The target was the sporulation protein YqfC from Lachnospiraceae.

Target sequence: MKRKLGDFSGKLGDSLQIPKDLSYKEAVLTLTGSRELYIENYKCIRQYQDTCIILLSKRNKIQIEGKNLLILYYTDVEMKISGNINKILFL

Starting minibinder sequence: ERRLYRFYFDGFSSPEDRRIAVLISQVLPSENGEEIFEKYVEAKGYSAEELKERVKGLFEKFFPDPEERREAIRKFERVVKRLEKKEKENQ

A model of the two together, with the target as the first chain:
Amino acid sequence: MKRKLGDFSGKLGDSLQIPKDLSYKEAVLTLTGSRELYIENYKCIRQYQDTCIILLSKRNKIQIEGKNLLILYYTDVEMKISGNINKILFL
Amino acid sequence: ERRLYRFYFDGFSSPEDRRIAVLISQVLPSENGEEIFEKYVEAKGYSAEELKERVKGLFEKFFPDPEERREAIRKFERVVKRLEKKEKENQ
């Protein structure tokens, strides 16, 4: 789960103005049933509603639709989402 | 090693408080964060007063750097100002 490559710690990135990796890796999505989604290598959040989360990735928007969607935690390259996940669309 | 950020879970008791914490801490500072945040607020139907109360203390919590905090507050205040304008127009 934890990675060193492209990982400046939040502390290092905050103080040294080191840019994020200039070439983004592909997004990796790991579902645990329909209740939990772990995402690596997202770029940013484009929309966050309790029924819809839209992320940008290297190649796509990733649209997650459901109910009671909640970002449980995140770093600058990964996040975990809980809720009732009904659809994942790559746009 | 990369550190997982869980700041928004300490002291947050409800899913909505956690969503607001993520919106303030990660979304609002991002490039399109002001727009994303405003769309969330409009979809939930917050009044300007409700929104100010819900975010009380969060900028100090999530933005220890004063310049980052001021910029995040400026973005938030623009959203509040537009919300207040709409409230007057809908009276």
């Amino acid at each position: 789960m934890k990675r060193k490559l492209g990982d400046f710690s939040g502390k290092l990135g905050d103080s040294l103005q080191i840019p994020k990796d200039l070439s983004y890796k592909e997004a990796v999505l790991t579902l645990t049933g329909s209740r939990e989604l772990y995402i690596e290598n997202y770029k940013c959040i484009r929309q966050y509603q309790d029924t819809c989360i839209i992320l940008l990735s290297k190649r796509n928007k990733i649209q997650i639709e459901g109910k009671n969607l909640l970002i449980l935690y995140y770093t600058d390259v990964e996040m975990k989402i809980s809720g009732n996940i009904n659809k994942i669309l790559f746009l | 090693e990369r550190r997982l950020y869980r700041f928004y879970f300490d002291g947050f008791s409800s899913p909505e408080d956690r969503r607001i914490a993520v919106l303030i801490s990660q979304v609002l500072p991002s490039e399109n964060g002001e727009e994303i945040f405003e769309k969330y607020v409009e979809a939930k139907g917050y009044s300007a007063e409700e929104l100010k109360e819900r975010v009380k203390g969060l900028f100090e919590k999530f933005f220890p750097d004063p310049e980052e905090r001021r910029e995040a507050i400026r973005k938030f205040e623009r959203v509040v100002k537009r919300l207040e304008k709409k409230e007057k127009e809908n009276q």

All structures and outcomes described here were computed, and none was measured experimentally.

## Mutant 1: S25T and Q26S

S25T and Q26S altered neighbouring polar residues in the binder's first helix. Their contacts were unknown, because the starting design could not be placed reliably on the target. With both substitutions, the binder was predicted to rank alongside the starting design, which remained the running best. Its placement was still uncertain.

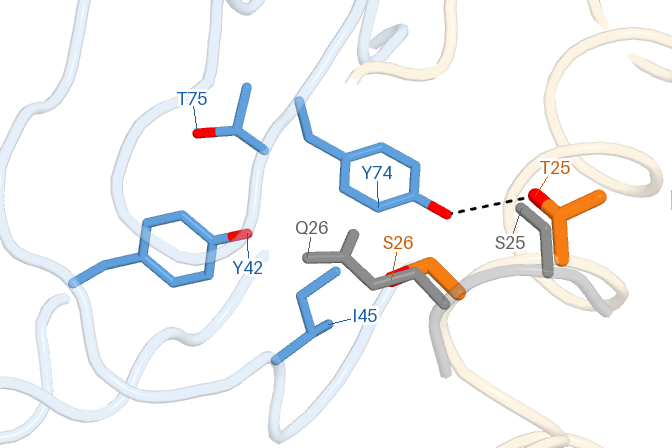
Q26S and S25T with target Tyr42, Ile45, Tyr74 and Thr75, showing old side chains in gray, new ones in orange and target residues in blue. Dashes in these pictures mark polar contacts in a single prediction; some don't hold up in repeat predictions, and the text doesn't count them.

## Mutant 2: K39H

K39H replaced Lys39, a second-helix residue with no established partner. The prediction was that this binder might well bind the target less avidly. Histidine is shorter than lysine and mostly uncharged, but no dependable model showed whether either difference mattered.

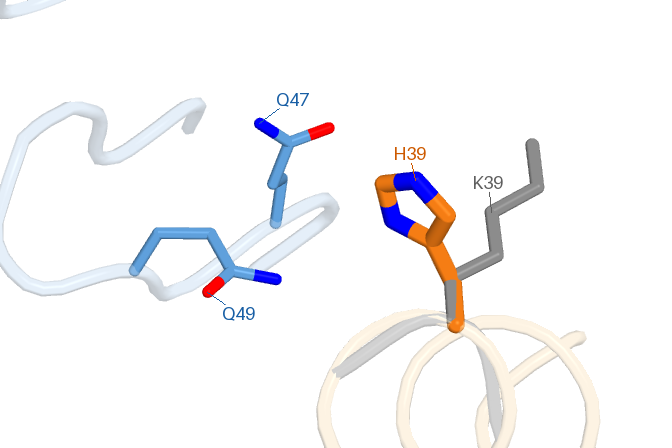
K39H with target Gln47 and Gln49, the old binder overlaid on the new pose.

## Mutant 3: R19L and Y40Q

R19L removed a positive charge from the first helix, and Y40Q an aromatic ring from the second, neither with known contacts. Relative to the running best, the predicted binding outcome was a loss. The complex remained undefined, and the two effects could not be separated.

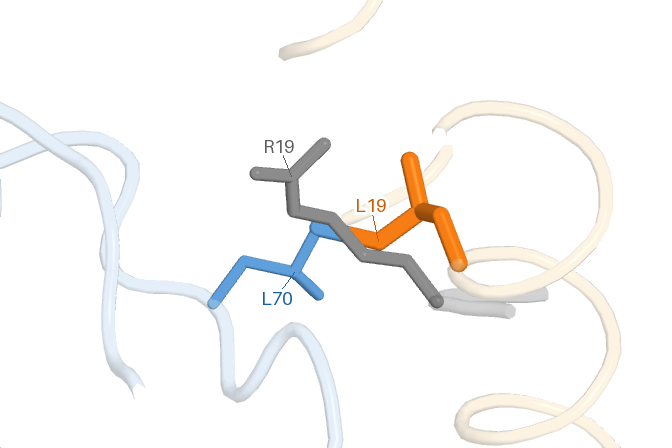
R19L with target Leu70, the old binder overlaid on the new pose.

## Mutant 4: V22I

V22I added one carbon to Val22 in the first helix. Benchmarked against the running best, the variant ranked lower for predicted binding. No contacts could be assigned before or after, although a penalty for so conservative a change suggested limited room at this position.

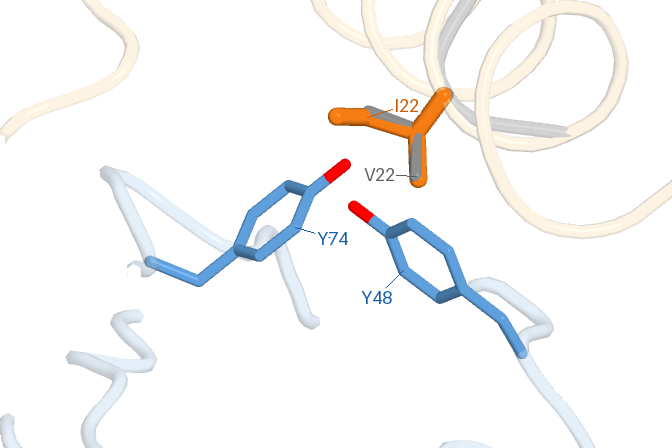
V22I with target Tyr48 and Tyr74, the old binder overlaid on the new pose.

## Mutant 5: N32L

N32L exchanged a polar loop residue, whose partners were unresolved, for a hydrophobic one of similar size. The variant showed reduced binding in the prediction. The loop may have depended on asparagine's hydrogen bonding or backbone preferences, but the modelled complex was too uncertain to tell.

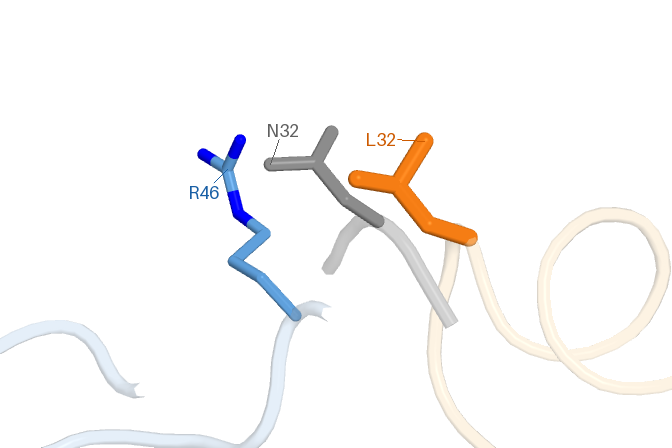
N32L with target Arg46.

## Mutant 6: I36S and Y40T

I36S and Y40T put small hydroxyl-bearing residues in place of two bulky ones a turn apart in the second helix. Due to this pair, the predicted interaction was undermined. With no trustworthy contacts for either design, lost hydrophobic surface and a less stable helix were both possible causes.

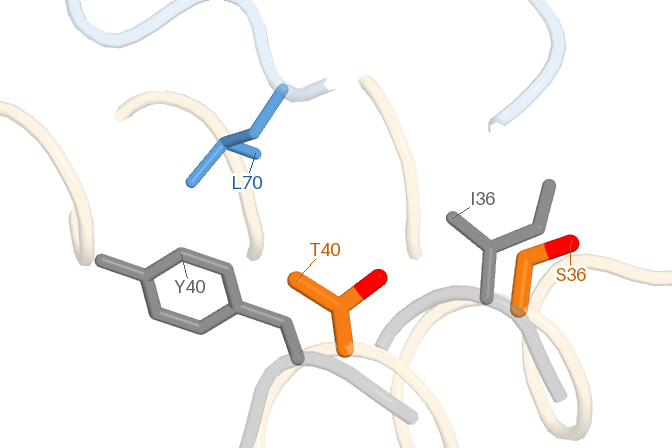
Y40T and I36S with target Leu70, the old binder overlaid on the new pose.

## Mutant 7: R2V and L23I

R2V removed a charge from the binder's N-terminal loop, while L23I moved a side-chain branch in the first helix. With these substitutions, the binder was expected to rank alongside the running best. Its position on the target was still unsettled, and neither was retained.

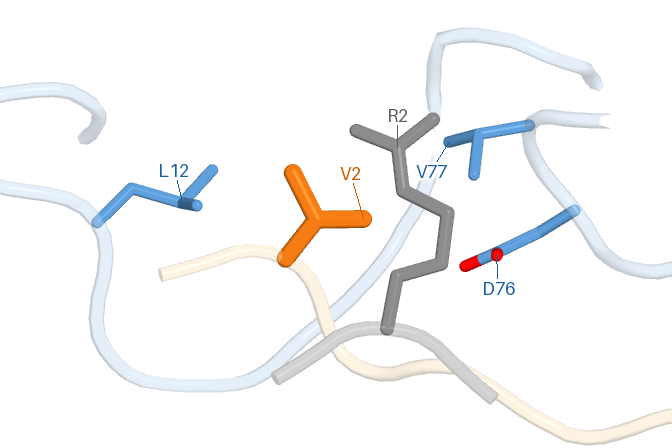
R2V with target Leu12, Asp76 and Val77, the old binder overlaid on the new pose.

## Mutant 8: P15G and S25R

P15G and S25R changed two first-helix residues without assigned partners. By prediction, the mutant might well bind the target much as before. Greater backbone freedom and a long cationic side chain, taken together, did not yield a defined binding mode.

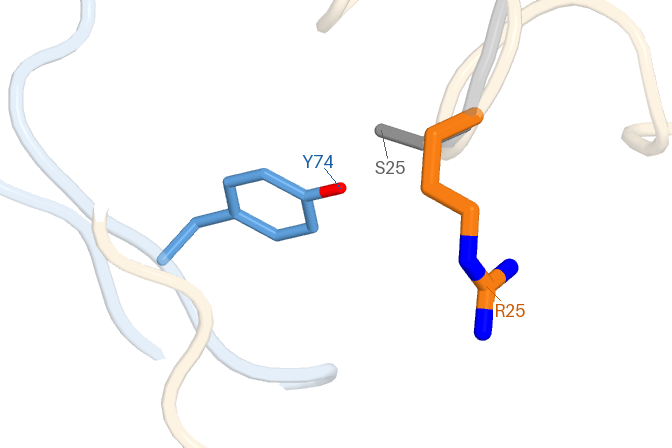
S25R with target Tyr74.

## Mutant 9: N32L and Y40L

N32L and Y40L placed leucine at the loop residue Asn32 and the second-helix residue Tyr40. The computed binding outcome, with the running best as the point of comparison, was a loss. No reliable contacts explained it, and since N32L had been unfavorable alone, the role of Y40L remained open.

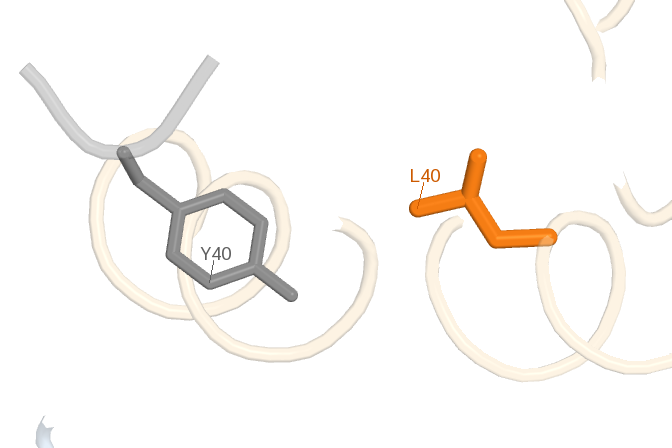
Y40L, the old binder overlaid on the new pose, with no target residue near enough to draw.

## Mutant 10: Q26I and I36P

Q26I replaced an amide in the first helix, and I36P an aliphatic side chain in the second, both of unknown contacts. Set against the running best, the variant ranked lower for computed binding. It had no dependable placement, but proline lacks a backbone amide hydrogen and could have disrupted the second helix.

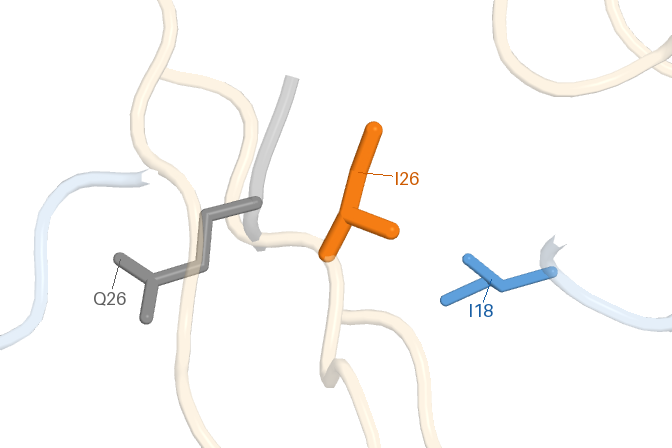
Q26I with target Ile18, the old binder overlaid on the new pose.

## Mutant 11: Y8F

Y8F removed the hydroxyl from Tyr8 in the binder's first strand while keeping its ring. The variant showed essentially unchanged predicted binding. The hydroxyl therefore seemed dispensable in this background, although neither design revealed what the ring touched.

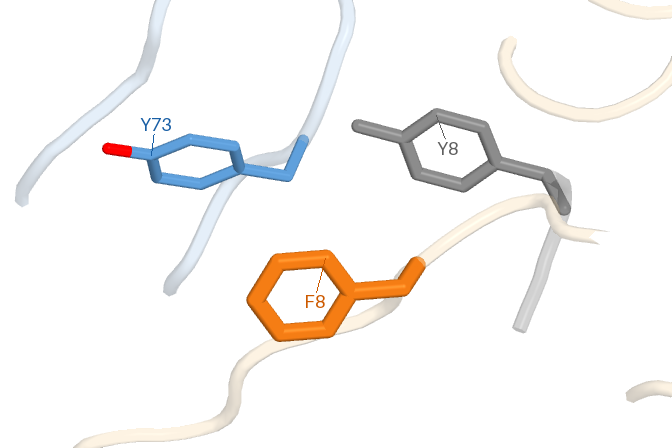
Y8F with target Tyr73, the old binder overlaid on the new pose.

## Mutant 12: Q26I and Y40F

Q26I in the first helix was combined with Y40F in the second, at sites still lacking defined partners. The modelled interaction was largely undisturbed, and its geometry remained unclear. Mutants that lost the ring of binder Tyr40 had all fared worse, hinting at an aromatic preference, but each had carried a second substitution.

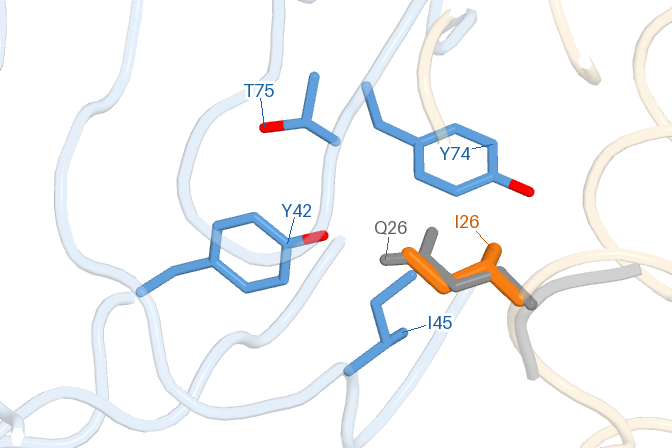
Q26I with target Tyr42, Ile45, Tyr74 and Thr75.

## Mutant 13: Y8W and Y40L

Y8W enlarged the aromatic side chain of Tyr8 in the strand, and Y40L made Tyr40 in the second helix aliphatic. With both, the binder was predicted to rank below the running best. This again fitted a preference for a ring at position 40, though contacts were unresolved and the tryptophan could equally have been responsible.

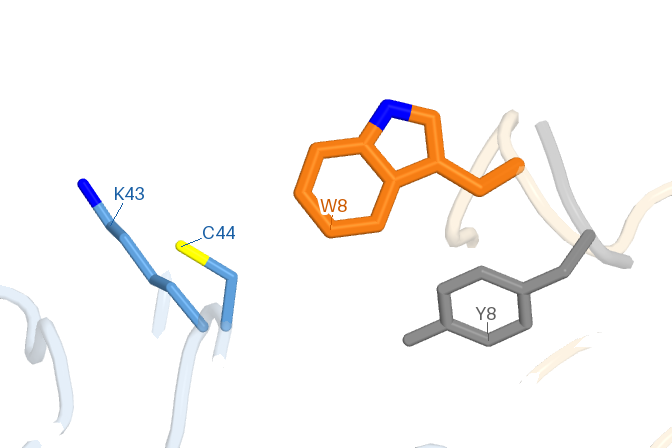
Y8W with target Lys43 and Cys44, the old binder overlaid on the new pose.

## Mutant 14: P29T and S30E

P29T replaced the proline at the end of the first helix, and S30E made the following loop residue acidic. Neither original residue had identifiable contacts. The prediction indicated that this binder might well bind the target far more avidly, and it became the running best.

The binder now had a defined position, in which Thr29 grazed target Leu16 and Glu30 made marginal contact with target Lys20. Such light contacts hardly explained so large a gain. Removing proline may have relaxed the end of the helix, and glutamate may have complemented nearby positive charge, but neither substitution was tested alone.

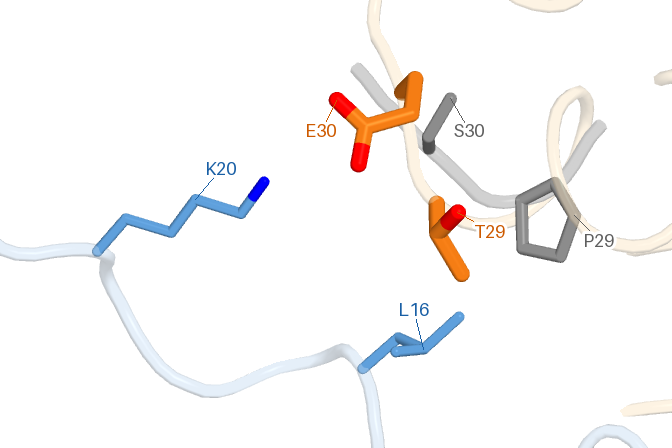
P29T and S30E with target Leu16 and Lys20, the old binder overlaid on the new pose.

## Mutant 15: Y5H

Y5H altered the binder's loop residue Tyr5, which lightly touched target Leu16, Tyr74 and Thr75. Compared with the running best, the predicted binding outcome was a wash, and tyrosine was kept.

His5 still brushed target Tyr74 and Thr75, but the binder shifted. Its Glu30 settled against target Cys44 and Ile45 and hydrogen-bonded to the Ile45 backbone, while its Asn32 lost a hydrogen bond to that backbone and its Ile36 lost contact with Ile45. These changes may have roughly cancelled.

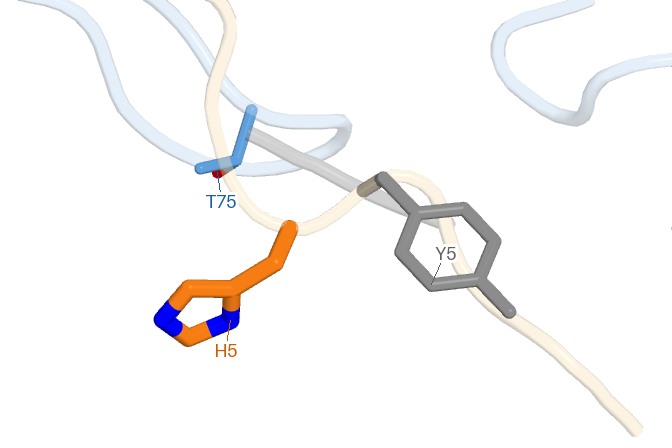
Y5H with target Thr75, the old binder overlaid on the new pose.

## Mutant 16: V22E and I24T

V22E and I24T made two first-helix residues polar. Val22 had rested against target Tyr48 and Ile71, whereas Ile24 only skimmed target Leu12. Benchmarked against the running best, the variant ranked far lower for predicted binding.

It could no longer be placed reliably. Burying a carboxylate against hydrophobic residues is costly, so V22E was the more plausible cause, although I24T may have contributed. Together with V22I, the result suggested a site suited to a small nonpolar side chain.

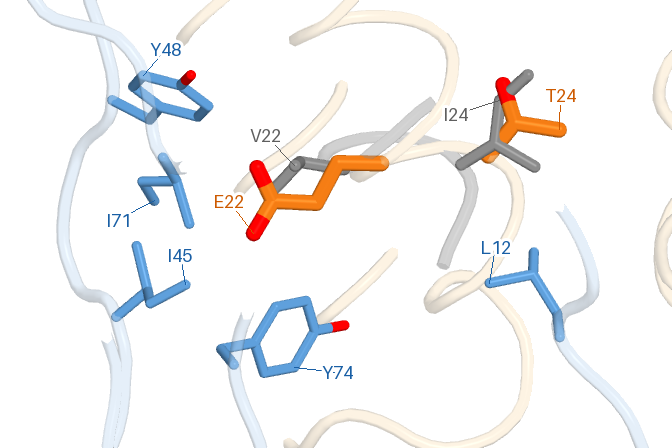
V22E and I24T with target Leu12, Ile45, Tyr48, Ile71 and Tyr74, the variant overlaid on the earlier design's pose.

## Mutant 17: Q26I and K39S

Q26I was next paired with K39S. In the first helix, Gln26 had lain against target Ile45 and Tyr74 and hydrogen-bonded to the latter. In the second, the backbone of Lys39 had hydrogen-bonded to target Gln49. The variant showed greatly reduced binding in the prediction.

The defined binding mode was lost. Serine can make the same backbone bond as lysine, so that contact did not explain the result. Because K39H had also been unfavorable, lysine's charge or helix-forming tendency may have mattered, but this pair did not isolate it.

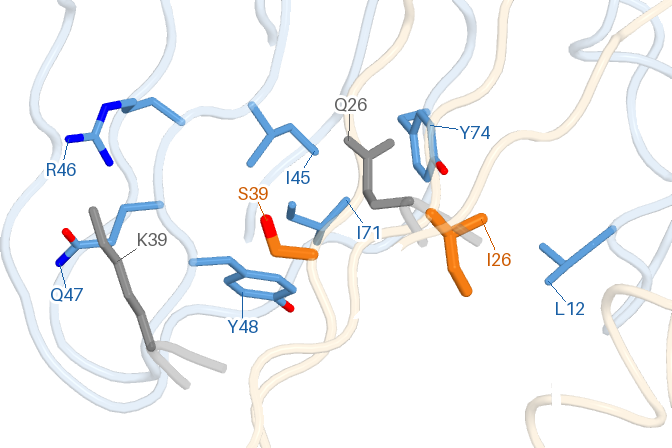
K39S and Q26I with target Leu12, Ile45, Arg46, Gln47, Tyr48, Ile71 and Tyr74, the variant overlaid on the earlier design's pose.

## Mutant 18: R2W and S25A

R2W replaced an N-terminal loop arginine that had no persistent target contact, and S25A a first-helix serine that hydrogen-bonded to target Tyr74. Due to these substitutions, the predicted interaction was reinforced, and both joined P29T and S30E in the running best.

The binder moved on the target. Trp2 found no consistent partner, and Ala25 lay just within reach of target Phe8 and Tyr74. Alanine may have stabilized the helix or suited these aromatic neighbours, but the sparse contacts did not establish which substitution helped.

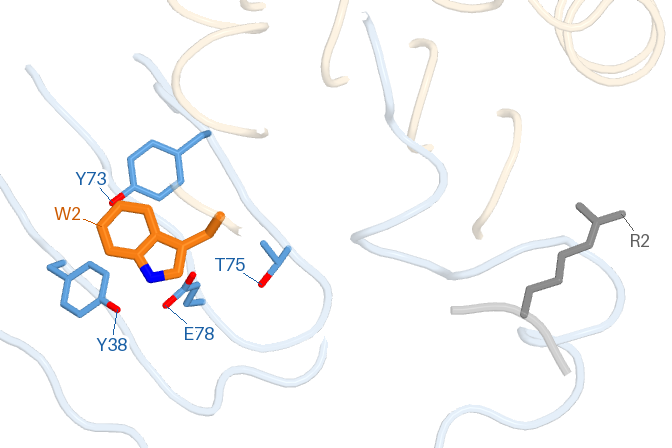
R2W with target Tyr38, Tyr73, Thr75 and Glu78, the old binder overlaid on the new pose.

## Mutant 19: Q26I

Q26I was made alone, replacing a first-helix glutamine that now contacted target Ile45 and hydrogen-bonded to target Tyr74. With this substitution, the binder was predicted to rank above the running best, which it replaced.

Ile26 nestled against target Ile45, Tyr48 and Tyr74, with a hydrogen bond from its backbone to Tyr74. As the binder shifted, its Phe9 gained a backbone-to-backbone hydrogen bond with target Leu72, and its Ala25 closed against Tyr74 and bonded to it through the backbone. Binder Val22 lost contact with Tyr74, and binder Asn32 lost its bond to the Ile45 backbone.

A branched hydrophobic side chain probably suited this largely nonpolar patch better than an amide. In earlier mutants containing Q26I, the accompanying substitution or the different background may have hidden that benefit.

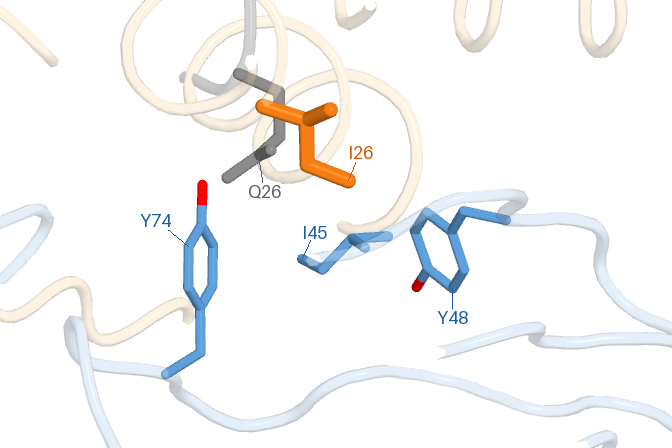
Q26I with target Ile45, Tyr48 and Tyr74.

## The final design and the target's preferences

Mutant 19 was the best design overall. It carried R2W, S25A, Q26I, P29T and S30E, had a confidently modelled interface, and ranked far above the starting design for predicted binding.

Final sequence: EWRLYRFYFDGFSSPEDRRIAVLIAIVLTEENGEEIFEKYVEAKGYSAEELKERVKGLFEKFFPDPEERREAIRKFERVVKRLEKKEKENQ

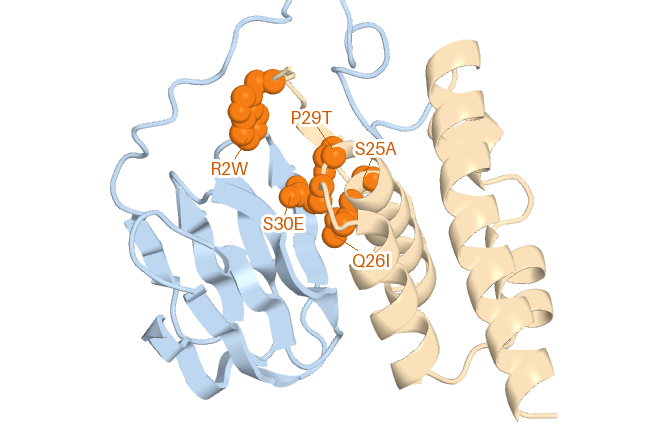
The whole final complex, with the target in pale blue, the binder in pale orange and side chains that differ from the start as orange spheres.

The predictions favored a hydrophobic face on the binder's first helix, set against target Ile45, Tyr48, Ile71 and Tyr74. This face comprised a compact valine at position 22, leucine at 23, alanine at 25 and isoleucine at 26, the only substitution shown to help on its own. Beside it, binder Phe7 and Phe9 paired their backbones with target Tyr74 and Leu72, respectively, while the aromatic Tyr5 and Tyr8 helped cover target Tyr73 to Asp76.

Polar residues were favored around this core. Binder Thr29 and Glu30, which together brought the largest predicted gain, ended up hydrogen-bonded to target Tyr74 and the Ile45 backbone, respectively. Binder Arg19 bonded to the backbone of target Asn68 and Leu69, and binder Lys44 formed a salt bridge with target Asp50. Along target Ile45 to Gln49, the second helix appeared best served by isoleucine at 36, lysine at 39 and an aromatic ring at 40.

Single substitutions argued against isoleucine at binder position 22, leucine at 32 and histidine at 39. On the weaker evidence of paired substitutions, the predictions also disfavored a negative charge at 22, serine or proline at 36, serine at 39 and loss of the ring at 40.